Researcher: How can a helical minibinder grip a site crowded with arginine and lysine, where nonpolar surface comes largely from small residues and the stems of those charged side chains? The target is a DUF448 domain-containing protein from an Actinomycetes bacterium.

Target sequence: MQVVRTCVACRKACDVSSDLIRVVLVAGVLTPSKSSQGRGAWLHIGCVRQAIARQSFRATFKSHEKFDAQELENLLNELDAKDMTQK

Starting binder: SNGLSSAENARKVNAYSDTIAELADVARDLLKDAKAVDKKDKKKRKKIRDITLDVRERISDILANAREEGLGAYIAGPVKSAMKIADRVLALL

Predicted structure:
Amino acid sequence: MQVVRTCVACRKACDVSSDLIRVVLVAGVLTPSKSSQGRGAWLHIGCVRQAIARQSFRATFKSHEKFDAQELENLLNELDAKDMTQK
Amino acid sequence: SNGLSSAENARKVNAYSDTIAELADVARDLLKDAKAVDKKDKKKRKKIRDITLDVRERISDILANAREEGLGAYIAGPVKSAMKIADRVLALL
Repeated sequence: MQVVRTCVACRKACDVSSDLIRVVLVAGVLTPSKSSQGRGAWLHIGCVRQAIARQSFRATFKSHEKFDAQELENLLNELDAKDMTQK
Repeated sequence: SNGLSSAENARKVNAYSDTIAELADVARDLLKDAKAVDKKDKKKRKKIRDITLDVRERISDILANAREEGLGAYIAGPVKSAMKIADRVLALL
């Protein structure tokens, strides 16, 4: 059975298996999560940079504080490095 | 409207509806915050307003996306209810 979630960045309902990731807020840090416990934001991996720049997480976590996105940036940089070496 | 199964449409409607319900809950919390905030605390009032505007924007985008997919009618009621709560928050600020 396919699971569908709404992306916080593009605001479309998408199958979770189509490159959606889940992000939670841990002590002010946006953290990728494999667990479904607690409040979380679903989004396409390709939307992460846009979501950070446009503060798409504020409504989900009801917080105006600037979120620490270092873990998400590290994830994206790791994926970009793999793409570069495979070209 | 060809190519989407009724089960697939139902799953999308459920996902949109769940998100709208979550945003309505956020808006209700913001309403409590707006009622309690010190009127002289301009920084806190601005924070509540900014988050509420984000809530309104996301609800609006969800409705637009649902309409493009032919699903808008299924979520129009919850959208209207959630928007009313968000608008009440803004009216207090």

Modeller: Every structure and binding effect here is predicted, and none is an experimental finding. The starting binder, our first reference, lays two helices across the site. On the first, Tyr16 rests against target Thr6, Lys12 and Ala13, and Val26 meets target Lys62. On the second, Asp54 and Asp61 pair with target Arg58 and Arg11, respectively. The binder also has its own Arg11 and Arg58.

Researcher: Should I expect p.Arg49Lys + p.Asp54Phe to boost binding?

Modeller: No, expect a steep decline. Binder Arg49 has no lasting contact with the target, whereas Asp54 forms a salt bridge to target Arg58, which phenylalanine cannot do. That loss is a plausible cause, but the variant cannot be placed reliably on the target, and neither substitution is tested alone.

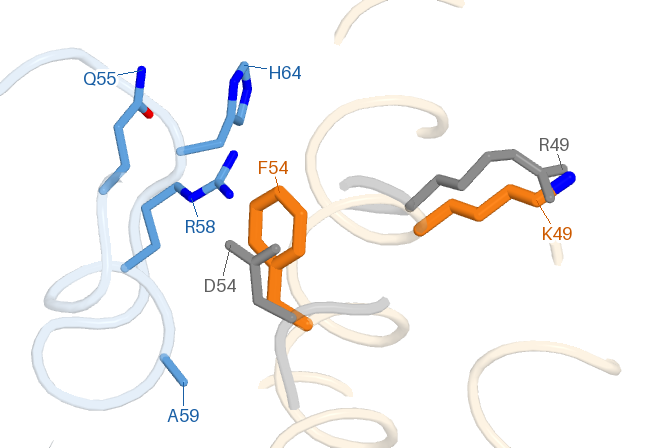
Binder p.Arg49Lys + p.Asp54Phe with target Gln55, Arg58, Ala59 and His64, showing old side chains in gray, new ones in orange and target residues in blue. The close-ups each come from a single predicted structure, whose polar contacts are dashed; the discussion ignores those that don't recur across predictions.

Researcher: Does p.Val26Phe + p.Arg58Gln leave affinity intact?

Modeller: Predicted affinity actually increases, and this becomes the reference. Binder Val26 reaches only target Lys62, while Phe26 also lies against Arg58, Ala59 and His64. On the second helix, Gln58 gives up arginine's hydrogen bonds to target Ser56 and Thr60 but removes a positive charge beside target Arg11. Binder Glu22 switches from target Arg39 to Ala59 and Thr60. Broader packing, reduced repulsion or both could explain the gain.

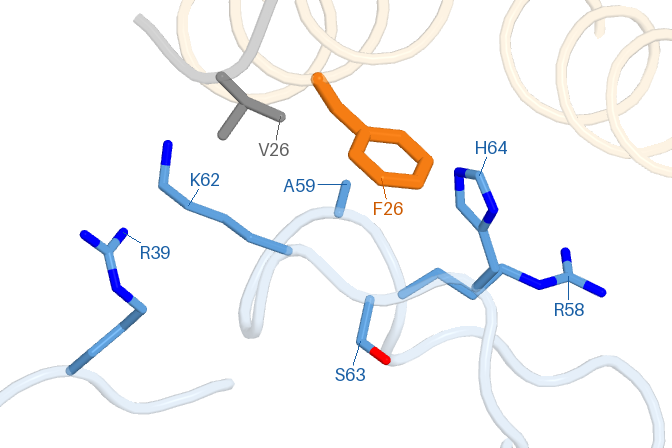
Binder p.Val26Phe with target Arg58, Ala59, Lys62 and His64.

Researcher: I'm thinking about p.Tyr16Leu + p.Glu22Arg. Worth it?

Modeller: Probably not; binding is predicted to fall sharply. Binder Leu16 still touches target Ala13 but loses tyrosine's hydrogen bond to that backbone and its packing against Lys12. Binder Arg22 abandons target Ala59 and Thr60, bonding to the Gly40 backbone and approaching Arg39, where like charges probably repel.

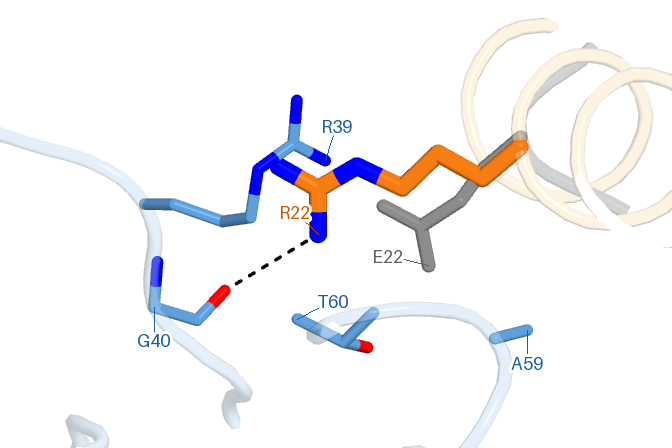
Binder p.Glu22Arg with target Arg39, Gly40, Ala59 and Thr60.

Researcher: Would p.Tyr16Leu + p.Asn65Ser help or hurt the interaction?

Modeller: Hurt, according to the prediction. Binder Leu16 again retains only target Ala13. Binder Asn65 hydrogen-bonds to the backbone of target Cys10 and Arg11; the shorter serine keeps the Arg11 bond and the packing against Lys12 but lets go of Cys10. Either substitution could contribute.

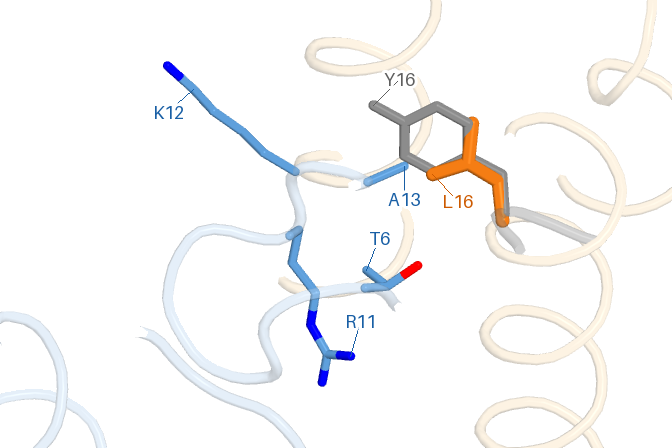
Binder p.Tyr16Leu with target Thr6, Arg11, Lys12 and Ala13.

Researcher: Is the variant with only p.Tyr16Leu worse at binding than the reference?

Modeller: Yes, it is predicted to be worse. Packing against target Lys12 and the Ala13 backbone bond disappear, and new contacts elsewhere do not compensate. Tyrosine's reach and hydroxyl therefore seem useful. The larger drop when this substitution accompanies p.Glu22Arg suggests that the charge reversal does additional harm.

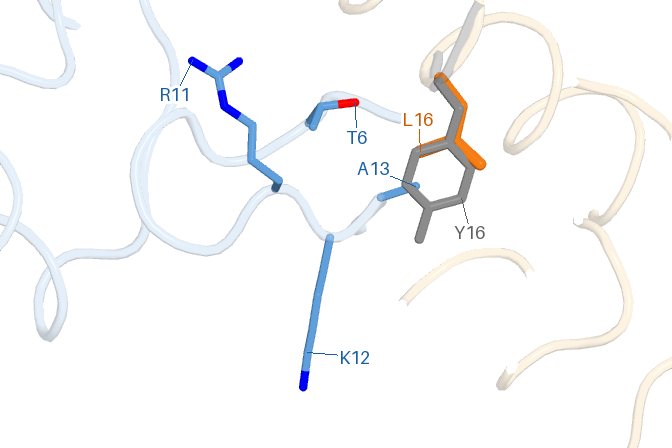
Binder p.Tyr16Leu alone, with target Thr6, Arg11, Lys12 and Ala13.

Researcher: Does p.Gln58Trp improve binding to the target?

Modeller: No, it makes predicted binding much worse. Binder Gln58 only grazes target Arg11, while tryptophan presses against Arg11, Ser56 and Ala59. Binder Phe26 meanwhile loses target His64. The bulky ring may disturb neighbouring packing, though the contacts do not fully explain so large a loss.

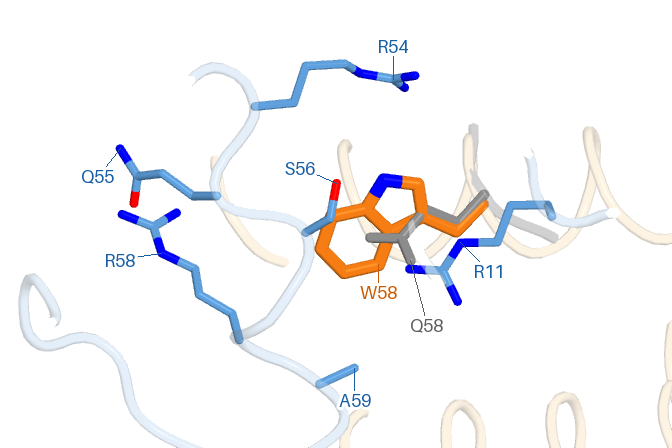
Binder p.Gln58Trp with target Arg11, Ser56, Arg58 and Ala59.

Researcher: Should I expect p.Ile62Thr to boost binding?

Modeller: Yes, a boost is predicted, making this the new reference. Binder Ile62 leans on target Arg11, which the smaller, polar threonine hardly reaches. That arginine now gains a hydrogen bond with binder Thr19 and packing from Leu23, although binder Ala15 loses its backbone bond to target Thr6. Trimming the side chain may let the arginine settle against the first helix.

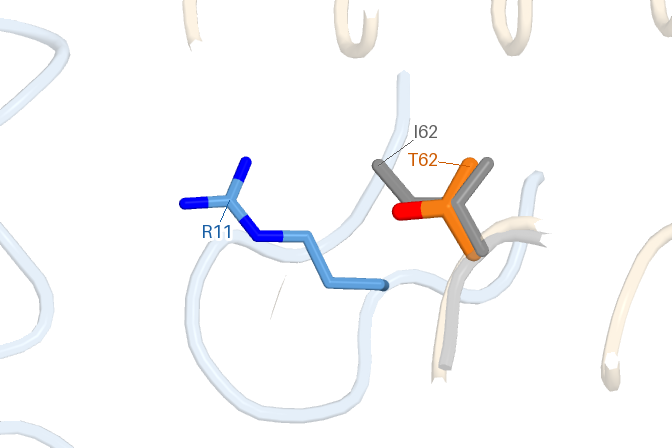
Binder p.Ile62Thr with target Arg11.

Researcher: Does p.Tyr16Gln leave affinity intact?

Modeller: No, computed affinity drops. Binder Tyr16 covers target Thr6, Lys12 and Ala13, whereas glutamine touches only Ala13 and misses the backbone hydrogen bond. Since both nonpolar leucine and polar glutamine fall short, the position probably benefits from a broad ring with a polar tip.

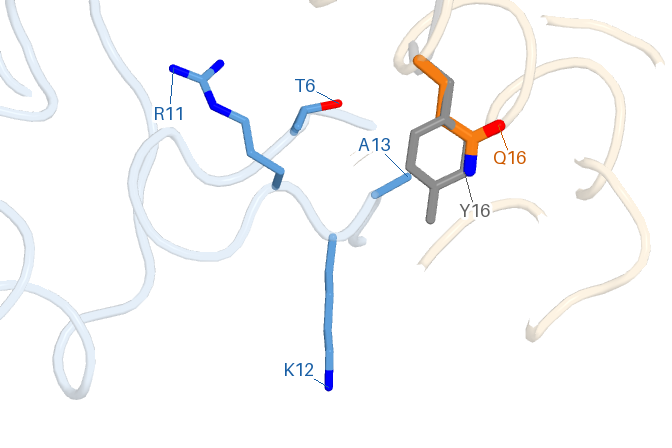
Binder p.Tyr16Gln with target Thr6, Arg11, Lys12 and Ala13.

Researcher: What about p.Ala15Tyr + p.Leu23Asn? Is that worthwhile?

Modeller: Probably not; a large fall in binding is predicted. In the reference, binder Ala15 sits against the target strand at Val4 and Arg5, and binder Leu23 meets target Arg11. The variant has no dependable bound arrangement. Tyrosine might crowd the strand, and asparagine might weaken packing or the helix, but their effects cannot be separated.

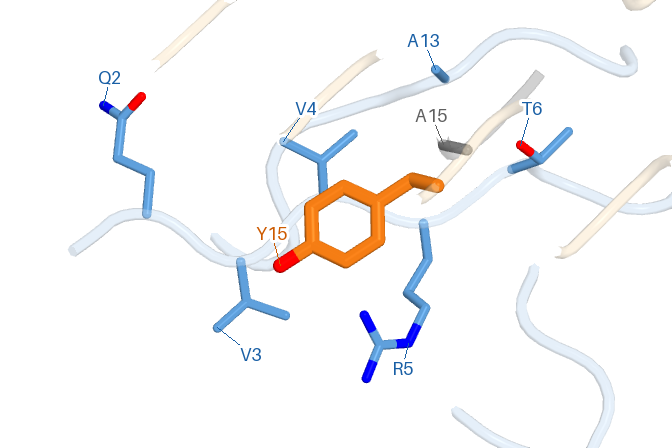
Binder p.Ala15Tyr with target Val4, Arg5, Thr6 and Ala13.

Researcher: Would p.Arg11Leu + p.Ala15Asn help or hurt?

Modeller: It is expected to hurt. Binder Leu11 keeps target Val4 but loses arginine's packing and hydrogen bond with Gln2. Binder Asn15 preserves alanine's contacts and adds a bond to the target Val4 backbone. Elsewhere, binder Tyr16 loses target Thr6, and binder Thr19 loses target Arg11. The added bond apparently cannot offset these losses.

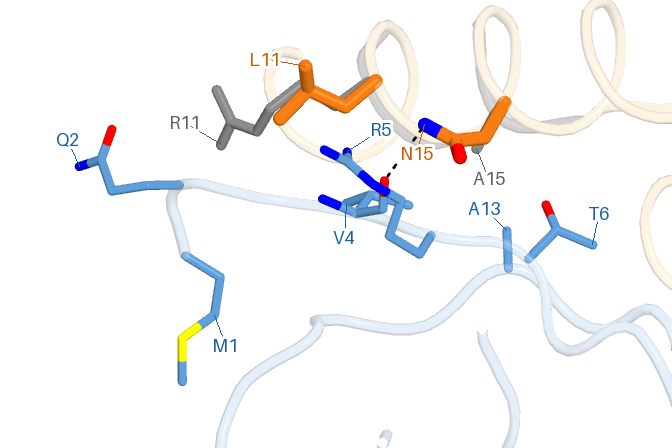
Binder p.Arg11Leu + p.Ala15Asn with target Gln2, Val4, Arg5 and Thr6.

Researcher: Is the p.Phe26Val + p.Gln58His variant worse at binding than the reference?

Modeller: Yes, far worse in the prediction. Restoring binder Val26 keeps target Lys62 but gives up Arg58, Ala59 and His64. Binder His58 touches target Val8 and Arg11 without the hydrogen bond that glutamine makes to Arg11 in this reference. This fits an important role for the phenylalanine ring, though histidine may share the blame.

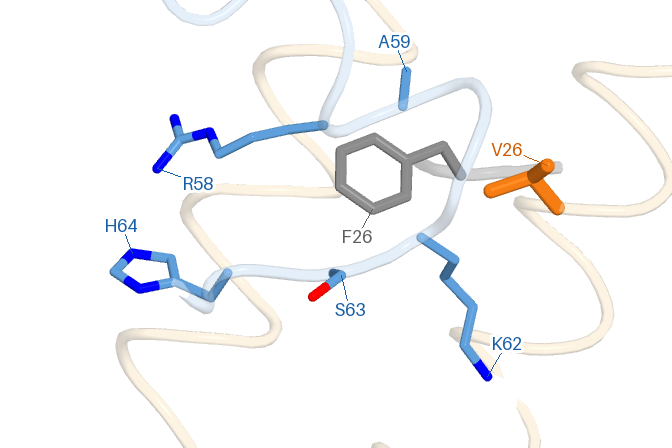
Binder p.Phe26Val with target Arg58, Ala59, Lys62 and His64.

Researcher: Does p.Thr19Asp + p.Asn65Met improve binding?

Modeller: Yes, modelled binding improves, and both substitutions enter the reference. Binder Asp19 keeps threonine's hydrogen bond to target Thr6 and turns the hydrogen bond with target Arg11 into a salt bridge. Binder Met65 trades asparagine's backbone bonds for packing along target Arg11, while still touching Lys12. Pairing an arginine's charge and covering its stem both make chemical sense, but neither substitution can be credited alone.

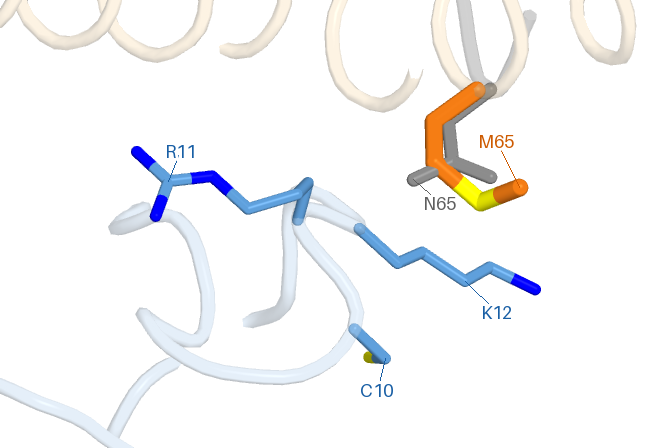
Binder p.Asn65Met with target Cys10, Arg11 and Lys12.

Researcher: Should I expect p.Leu23Ala to boost binding?

Modeller: No, expect a large decline. Binder Leu23 only brushes target Arg11 and Ala59, and alanine makes no persistent contact. Binder Tyr16 also loses target Lys12. Such light contacts hardly account for the size of the effect; leucine may fill space that supports the surrounding interface.

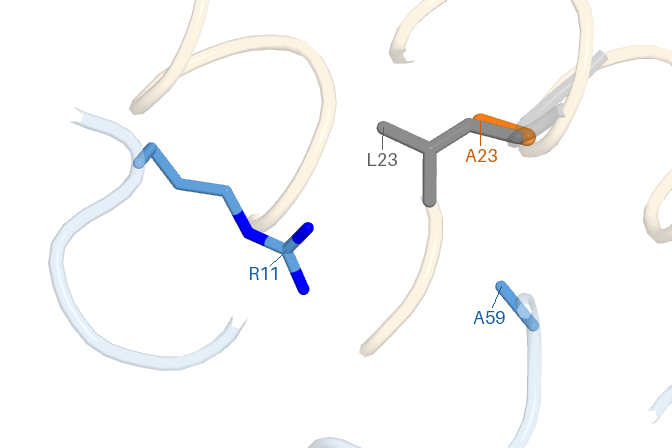
Binder p.Leu23Ala with target Arg11 and Ala59.

Researcher: Does p.Tyr16Glu + p.Phe26Leu leave affinity intact?

Modeller: No, predicted affinity drops steeply. The variant removes both the ring covering target Thr6, Lys12 and Ala13 and the ring lying against target Arg58, Ala59 and the Lys62 to His64 loop. Its placement is too uncertain to assign new contacts. Extra negative charge seems a poor exchange for that packing, even on this basic surface.

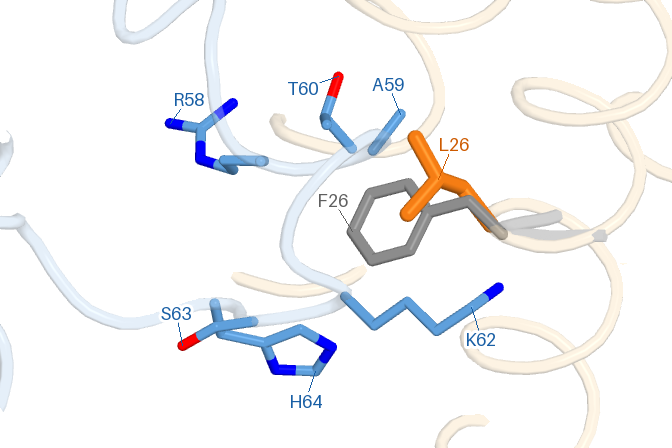
Binder p.Phe26Leu, overlaid on the reference pose, with target Arg58, Ala59, Lys62 and His64.

Researcher: I'm considering p.Leu23Phe. Worth it?

Modeller: Probably not; binding is predicted to weaken greatly. Phenylalanine packs more fully than leucine against target Arg11 and Ala59. However, binder Glu22 loses its target Ala59 contact and Thr60 hydrogen bond, pairing with Arg39 instead, and binder Tyr16 loses target Lys12. With alanine also disfavored, this position appears sensitive to size in both directions.

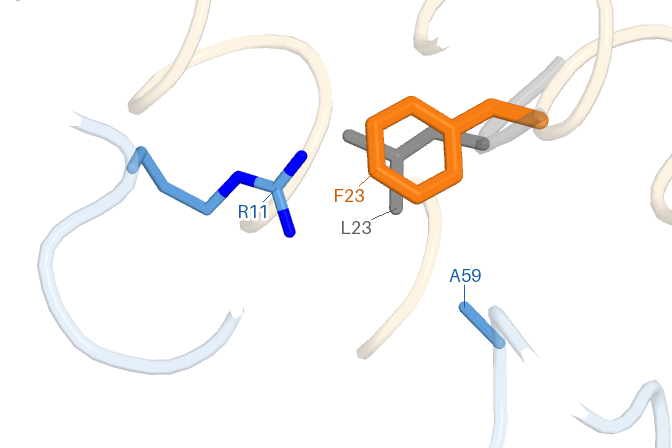
Binder p.Leu23Phe with target Arg11 and Ala59.

Researcher: Would p.Arg11His help or hurt the interaction?

Modeller: Hurt, and badly, by the prediction. Binder Arg11 lies along target Gln2 and Val4, and with histidine no trustworthy binding mode emerges. The shorter, stiffer side chain may fail to span that edge, much as leucine misses Gln2, but there are no new contacts to confirm this.

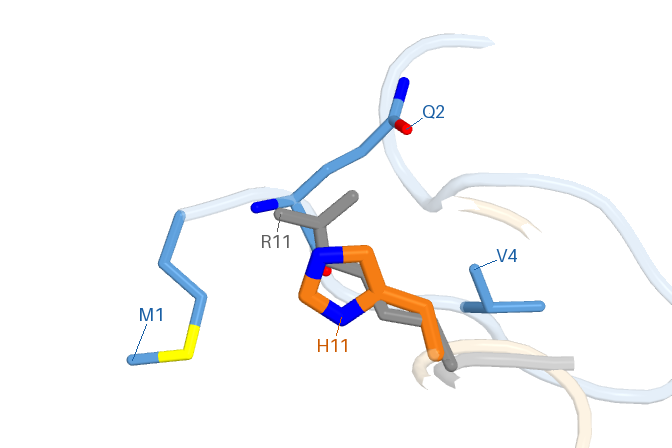
Binder p.Arg11His with target Met1, Gln2 and Val4.

Researcher: Which design is best overall?

Modeller: The one carrying p.Thr19Asp + p.Val26Phe + p.Arg58Gln + p.Ile62Thr + p.Asn65Met. It is predicted to bind far better than the start, with a confidently modelled interface.

Final binder: SNGLSSAENARKVNAYSDDIAELADFARDLLKDAKAVDKKDKKKRKKIRDITLDVREQISDTLAMAREEGLGAYIAGPVKSAMKIADRVLALL

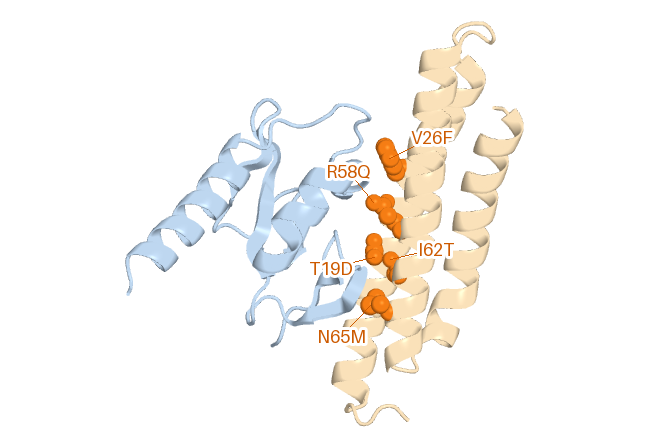
The whole final complex, with the target in pale blue, the binder in pale orange and side chains that differ from the start as orange spheres.

Researcher: What does this target want from a binder?

Modeller: The predictions favor aromatic anchors on the first helix. Binder Tyr16 covers target Thr6, Lys12 and Ala13 and bonds to the backbone, while binder Phe26 lies between the target's helix and its Lys62 to His64 loop. Around target Arg11, they favor an acidic Asp19, modest polar residues at Gln58 and Thr62, and a flexible, nonpolar Met65. Of the retained substitutions, only p.Ile62Thr is supported in isolation.

They also favor keeping the binder's long Arg11 and small Ala15 by the target strand, a medium-sized Leu23, and acids at Glu22 and Asp54, though the evidence for positions 15, 22 and 54 comes from paired substitutions. They argue against positive charge beside target Arg11 or Arg39, removing either anchor, shrinking Leu23, or placing bulky rings at binder positions 23 and 58, where added contacts accompany much weaker predicted binding.